# Recognition of an Actinomycetota GP-PDE protein by a minibinder

The target is a GP-PDE domain-containing protein from Actinomycetota.

Target sequence: MSVSWMTSGQRPAKPSVMAHRGGAALGPENSVETFALAAAAGANSVEVDLVQTADGQLVLLHDAFLTDGDVWRWVRDLTLDEITEVTGERPGTHLDLLSTCAELGLGVYAEVKAASAEPLDRLVADIVEQGLNELVCVASFRADIVAHVASQNAVDTSWLFLDPGSDPLAVAQDLGCRFVHPCFDLMPDLVDLMEGEWMERLWNGGRGVVSWNTVSPELMAKMAQAGVAAICTDDPRVVPELQA

Its site includes an aromatic surface formed by the strand residues F65, W72 and W74, flanked by D70 in a loop and R76 in a helix. Loops also supply A64, K113, F141, R142, L162 and C183, and D185 and L186 lie in a helix.

The binder is a minibinder of 93 residues.

Starting sequence: GSVYEFIKEGFFADFLFTLQKQVLGPNFDKEMKSFVNLILNDLKSRGVNPSAEEVREAIRQMLALLPKVSPEKKEIALDKVEEIAKEWIEANQ

Predicted complex (target, then binder):
């Protein structure tokens, strides 16, 4: 099964449904065990977070740091085994992510929080070797990560951003990414602007928009009307019946 | 450049959202210390050794991006950040 929003260059009549952190309202976040619940709830894809460990693994964790008693430690300073010892739970890896989503027919929107070139190259190589190019979009707030992956011309990429002063089309053209992902929490005025020239400029430039996580049916309806490529939500079950 | 620019090169989104969570959260004093230490350790690993005033100014710029945080909470957070940064610098110099 293909994920149509990742393979289409056209504004969709209705957005794809993307389960935030794998469907955080349905089960443990960033956990492959939750993905089947997200699919059953109507998600076309999962959004997840990847962070590099000291031993070069990319693991499913939201934060680039974790709590060890009263001390916060960087994930990059801990091996996968050490993370398991500190937290009591072994996080899934990018390989668990890819194999599970391939089995379920789910697209993957993988937000890489931090990674050096070698783990990024490994991620892209694993996507290509498994024939999953059209199922995966690699996303990041970090322009250097987006540019690095985009330069390989193997998978779609997305740039997440926080600054309302950004020109997202210009940035996407510079980085070579096909999608942009604005943070609505820090740009509340953008939501009203997206139904006009802002969105038209992006689609005319061949770029799609991934909407920020929400469970509000009103916001989802506004984003669908504006022409976003995907609605990101903790709970796919609350997506308005826009096709009816 | 400035400490803010070095923070922007690192884990800016993680730092920004963590800052918001800590300033609005119930465990402010304890978690702000952990947060500031995390930032300062990252800067030190990159050879950046700021003064406490430079750290305060960088956090002020981050807080300016957070509309959910009241001016009163921003000022309380900045005073705490400077206090923590002074303690960290003393302990790590």
């Amino acid at each position: 099964m293909s994920v149509s929003w990742m393979t289409s260059g056209q504004r969709p009549a209705k957005p794809s449904v993307m389960a935030h952190r794998g469907g955080a309202a349905l089960g443990p976040e960033n956990s492959v065990e939750t993905f089947a619940l997200a699919a059953a709830a109507g998600a076309n894809s999962v959004e997840v977070d990847l962070v590099q460990t000291a031993d070069g693994q990319l693991v499913l964790l939201h934060d680039a740091f974790l709590t060890d008693g009263d001390v916060w430690r960087w994930v990059r300073d801990l091996t996968l085994d050490e993370i398991t010892e500190v937290t009591g739970e072994r996080p899934g890896t990018h390989l668990d992510l890819l194999s599970t989503c391939a089995e379920l027919g789910l697209g993957v929107y993988a937000e890489v929080k931090a990674a050096s070139a070698e783990p990024l190259d490994r991620l892209v190589a694993d996507i290509v070797e498994q024939g999953l190019n059209e199922l995966v979009c690699v996303a990041s707030f970090r322009a250097d990560i987006v540019a690095h992956v985009a330069s390989q011309n193997a998978v779609d990429t997305s740039w997440l951003f926080l600054d309302p002063g950004s020109d997202p089309l210009a940035v996407a053209q510079d980085l070579g990414c096909r999608f942009v992902h604005p943070c609505f929490d820090l740009m509340p005025d953008l939501v009203d602007l997206m139904e006009g020239e802002w969105m038209e400029r992006l689609w005319n430039g061949g770029r799609g928009v991934v909407s920020w996580n929400t469970v509000s049916p009103e916001l989802m309806a506004k984003m669908a009307q504006a022409g976003v490529a995907a609605i990101c939500t903790d709970d796919p079950r609350v997506v308005p019946e826009l096709q009816a | 450049g400035s400490v803010y620019e070095f923070i922007k090169e690192g884990f800016f989104a993680d730092f920004l959202f963590t800052l918001q969570k800590q300033v609005l959260g119930p465990n402010f004093d304890k978690e702000m210390k952990s947060f500031v230490n995390l930032i300062l350790n990252d800067l030190k690993s990159r050879g950046v050794n700021p003064s406490a005033e430079e750290v305060r100014e960088a956090i002020r710029q981050m807080l300016a991006l957070l509309p959910k945080v009241s001016p009163e909470k921003k000022e309380i957070a900045l005073d705490k950040v400077e206090e923590i940064a002074k303690e960290w610098i003393e302990a790590n110099q």

It meets the site through helices 2 and 3 and the loop preceding helix 2. All structures and binding effects described here are computed predictions, not measurements. Each variant is made from, and compared with, the reference: the best design so far, initially the starting sequence.

1. As a result of F17K and L38G, much predicted affinity is lost. In the reference, F17 on helix 2 rests against target L162, C183, L186 and W212, while L38 on helix 3 lies across target F65, W72 and W74. The variant cannot be placed reliably on the target, so its contacts are unknown. Removing hydrophobic bulk from both helices is the likely cause, though the two effects cannot be separated.

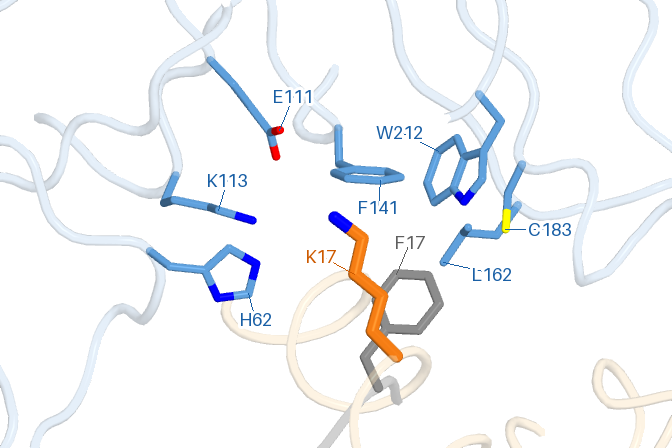
F17K is shown with the old side chain in gray, the new one in orange, and target residues, including L162, C183 and W212, in blue. Here and below, any dashes link polar atoms that lie close in one sampled model; a bond that most other predictions lack is treated as absent in the text.

2. The predicted binding outcome for G10Q and Q22I, relative to the reference, is a gain. In the binder's loop, G10 only grazes target R142, whereas Q10 forms a hydrogen bond with it. On helix 2, I22 keeps the glutamine's contact with target W72 but offers the ring a nonpolar surface. Either change could be responsible, and both pass into the new reference.

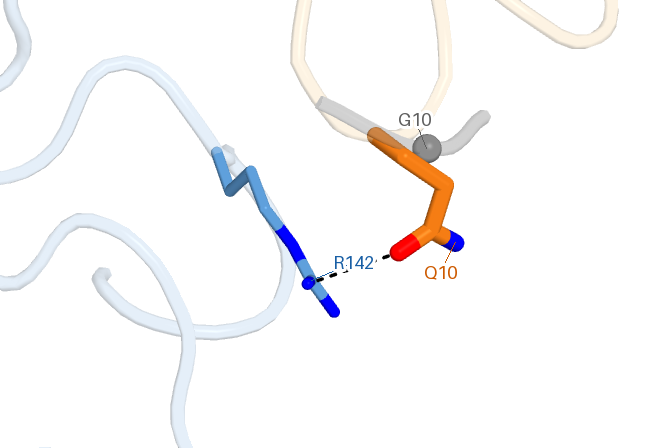
G10Q is shown beside target R142.

3. The F12V and F35Q form of the binder is expected to grip the target less tightly. F12 on helix 2 leans on target L162, and F35 on helix 3 on target W72; their replacements scarcely reach these partners. The salt bridge from binder D14 to target K113 also disappears. Reduced hydrophobic contact plausibly explains the loss, and the reference stands.

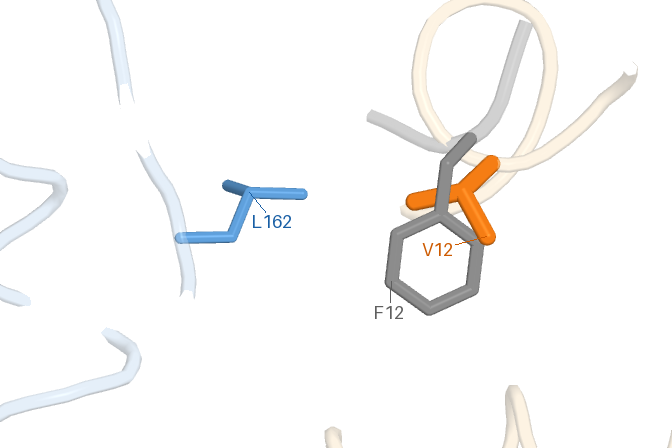
F12V is shown beside target L162.

4. With D14Q and L16M, both on helix 2, modelled affinity is neither gained nor lost. Q14 gives up the salt bridge to target K113, but avoids the like charge of target D63 and hydrogen-bonds to the target backbone at A64, so the effects may cancel. Binder residue 16 stays peripheral. Neither mutation is kept.

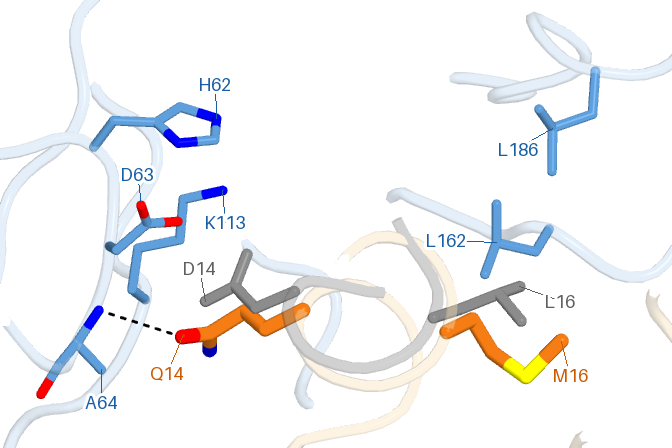
D14Q and L16M are shown with target D63, A64, K113 and L162.

5. For E9Q and T18V, the computed outcome is a wash. Residue 9, on helix 1, only brushes target R142 in either form. On helix 2, valine is close to threonine in shape and meets the same target rings, F65 and W72, suggesting that the hydroxyl is dispensable. The reference is unchanged.

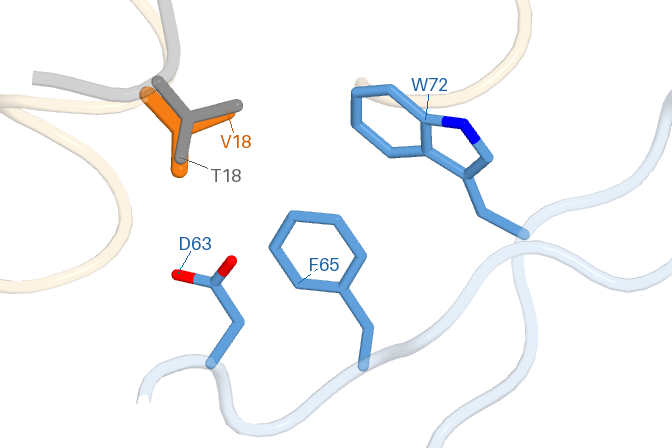
T18V is shown with target D63, F65 and W72.

6. The binder carrying K30N and S45D, both on helix 3, is predicted to hold the target about as tightly as the reference. N30 drops a faint contact with target D70. S45 lies at the fringe of target R76, and D45 brings a negative charge near target D77. Both positions appear marginal to the interface, and neither mutation is retained.

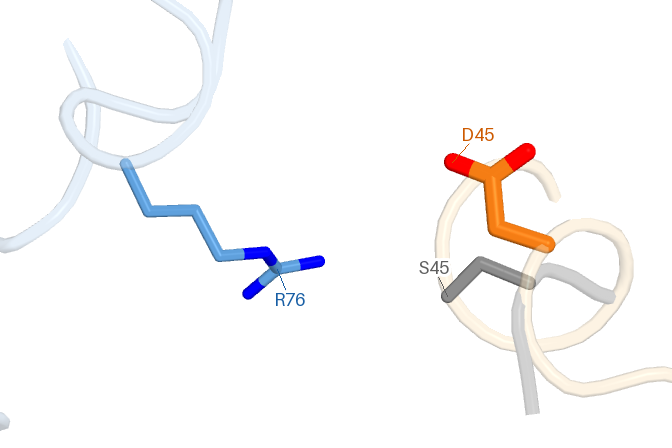
S45D is shown beside target R76.

7. As a result of A13Y and L38Y, predicted affinity falls sharply. On helix 2, Y13 adds target R142 to the alanine's contact with F141. Y38 hydrogen-bonds to target R76 and D77 and still touches W74, but forfeits the leucine's contacts with F65, W72 and R73 and its backbone hydrogen bond to W74. The new polar bonds seem a poor exchange for that fit, although bulk at position 13 may also contribute. Both mutations are discarded.

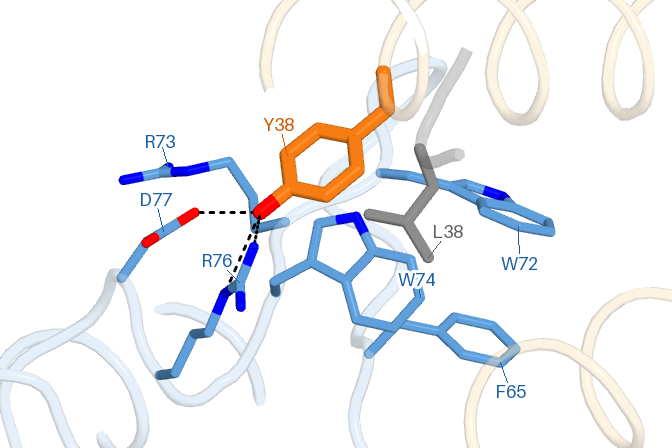
L38Y is shown with target F65, W72, W74, R76 and D77.

8. The modelled outcome for F11W and S34I is a large loss. In the loop, F11 contacts target A64, W74 and A114, of which W11 retains only W74. On helix 3, I34 touches target D70, V71 and W72 but lacks the serine's hydrogen bond to the D70 backbone. Binder L38 also loses its backbone bond to target W74. One or both larger side chains may keep the binder from seating closely, and the reference stays.

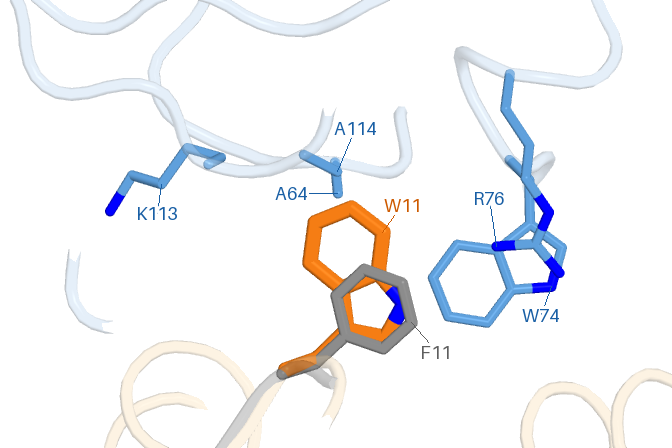
F11W is shown with target A64, W74 and A114.

9. The E31F and S34F form is predicted to grip far less tightly. Both helix 3 positions originally touch target W72. The new rings also reach target F65, and F34 extends to R73 and W74 while losing the bond to D70. The whole binder shifts, however, parting its F15 from target W74 and its T18 from target F65. The rings probably compete for surface that the binder already covers, and neither is kept.

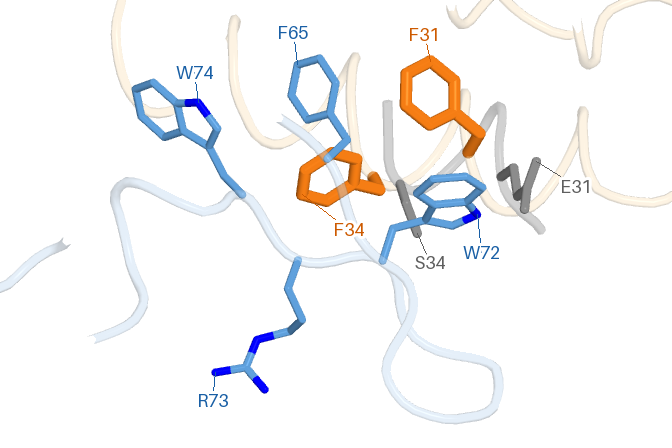
S34F and E31F are shown with target F65, W72, R73 and W74, with the old binder laid onto the new pose.

10. As a result of F15L and S34G, predicted affinity is gained. L15 on helix 2 preserves the contact with target W74. G34 loses the hydrogen bond to target D70 and only skims W72, while binder D14 exchanges its salt bridge with target K113 for a bond to the A64 backbone. These contacts do not readily explain the gain, though smaller side chains may ease the fit. This variant becomes the reference.

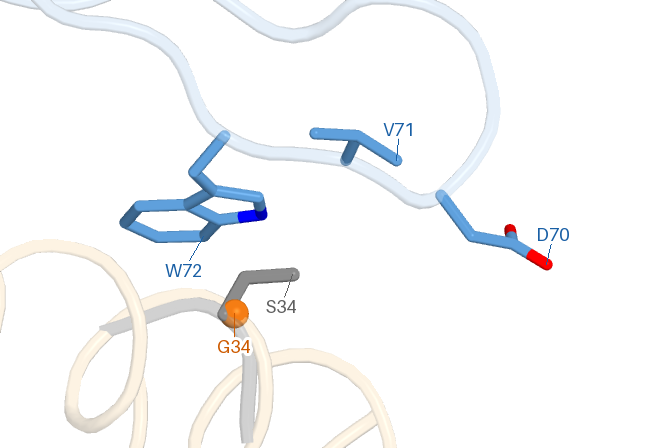
S34G is shown with target D70, V71 and W72.

11. The computed outcome for K30R, set against the new reference, is a wash. The lysine's salt bridge to target D70 gives way to arginine lying along G69 and D70. Binder K33 takes over the salt bridge, which may compensate. K30 is retained.

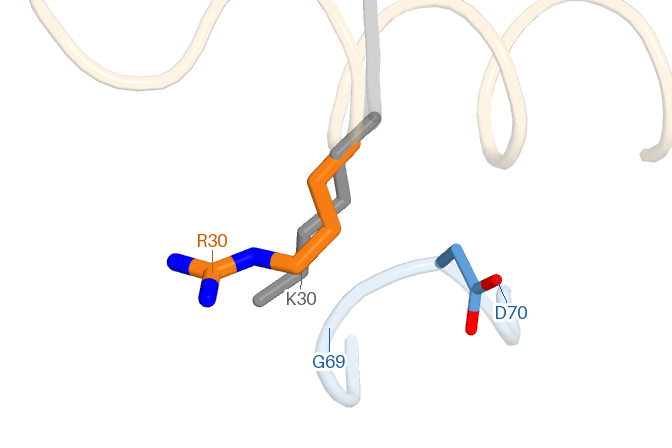
K30R is shown with target G69 and D70.

12. The F11P form of the binder is expected to grip more tightly. Proline keeps the contact with target A64 and trades W74 and A114 for K113. Around it, the backbone of binder E9 bonds to target R142, Q10 reaches target W74, and A13 reaches target L162, although L38 loses its backbone bond to target W74. Proline restricts the backbone and may set the loop in a favorable shape ahead of helix 2. F11P joins the reference.

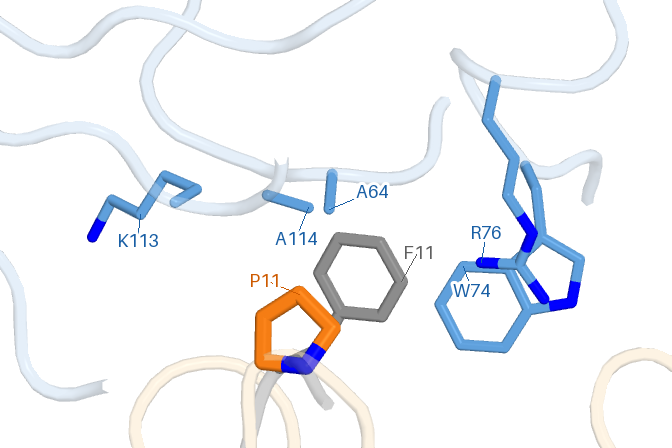
F11P is shown with target A64, W74, K113 and A114.

13. With F17H and D42I, modelled affinity is lost. H17 hydrogen-bonds to target D185 and stays against L186, but lacks the phenylalanine's contacts with L162 and C183. On helix 3, I42 still touches target W74 but cannot reproduce the aspartate's hydrogen bond to it or the salt bridge to target R76. Either mismatch in polarity could account for the loss, and the reference stands.

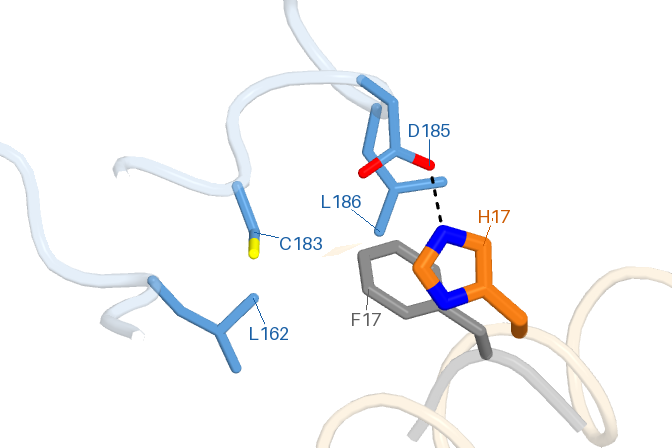
F17H is shown with target L162, C183, D185 and L186.

14. The predicted outcome for D42V alone is a loss. Valine, like isoleucine, remains against target W74 while surrendering the hydrogen bond and the salt bridge to target R76. This variant isolates position 42 and suggests that nonpolar contact cannot replace the carboxylate's interactions. D42 stays.

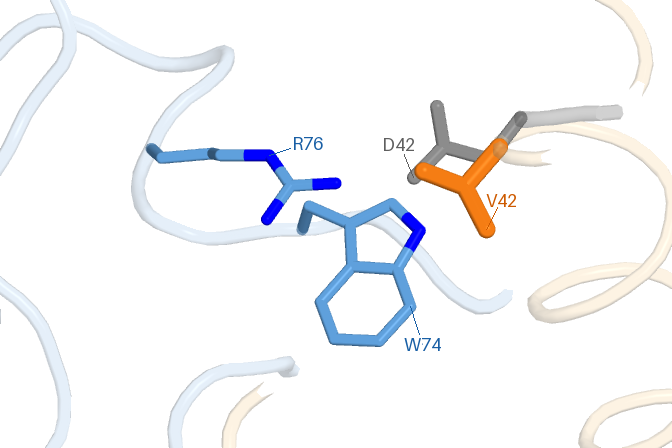
D42V is shown with target W74 and R76.

15. The Q10D and L38V form is computed to hold the target less tightly. In the reference, Q10 now rests on target W74 and hydrogen-bonds to R76; D10 pairs with target R142 instead. V38 keeps target W72, R73 and W74 and restores the backbone bond to W74, but falls short of F65. The redirected loop contact, the shorter side chain or both may be at fault, and neither mutation is carried forward.

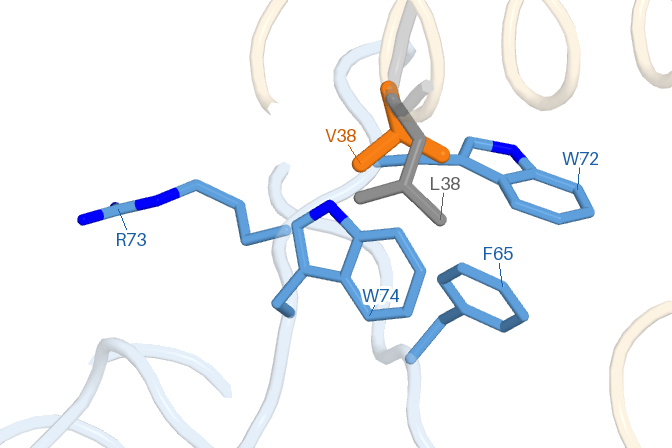
L38V is shown with target F65, W72, R73 and W74.

16. As a result of L15F and D42E, predicted affinity declines. F15 meets target F65 and W74, as the reference's leucine does. E42 preserves the salt bridge to target R76, but loses the hydrogen bond to W74 and carries its charge close to target D77. The acid's length may therefore matter, although the added bulk at position 15 could share the blame. The reference is unchanged.

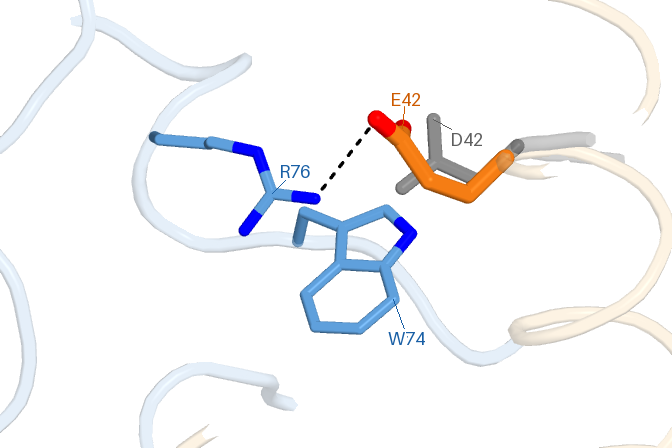
D42E is shown with target W74 and R76.

The best design overall is variant 12, which carries G10Q, F11P, F15L, Q22I and S34G. It is predicted to bind far better than the starting design, and its interface is modelled with confidence.

Final sequence: GSVYEFIKEQPFADLLFTLQKIVLGPNFDKEMKGFVNLILNDLKSRGVNPSAEEVREAIRQMLALLPKVSPEKKEIALDKVEEIAKEWIEANQ

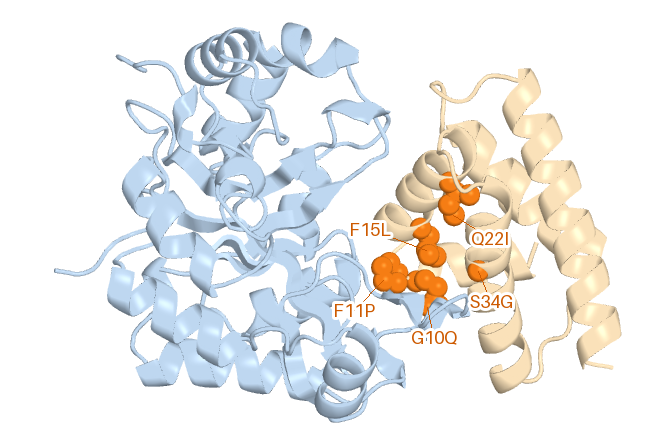
The final complex is shown with the target in pale blue, the binder in pale orange, and the side chains that differ from the start as orange spheres.

The predictions favor a binder that covers target F65, W72 and W74 with closely fitting, largely nonpolar side chains. Binder L38 spans this surface, supported by L15, I22, F35 and threonine or valine at 18, while F12 and F17 cover the patch around target L162. The binder's loop fares best with glutamine at 10 and proline at 11. Helix 3 fares best with a small residue at 34 and with aspartate at 42 to engage target W74 and R76. Position 30 tolerates the changes tried.

The predictions disfavor bulky residues at binder position 34, charged or polar replacements for F17, glycine, valine or tyrosine in place of L38, and nonpolar residues at 42. The preferences for P11 and D42 are supported by single mutations; the others are inferred from paired mutations and modelled contacts, and are less certain.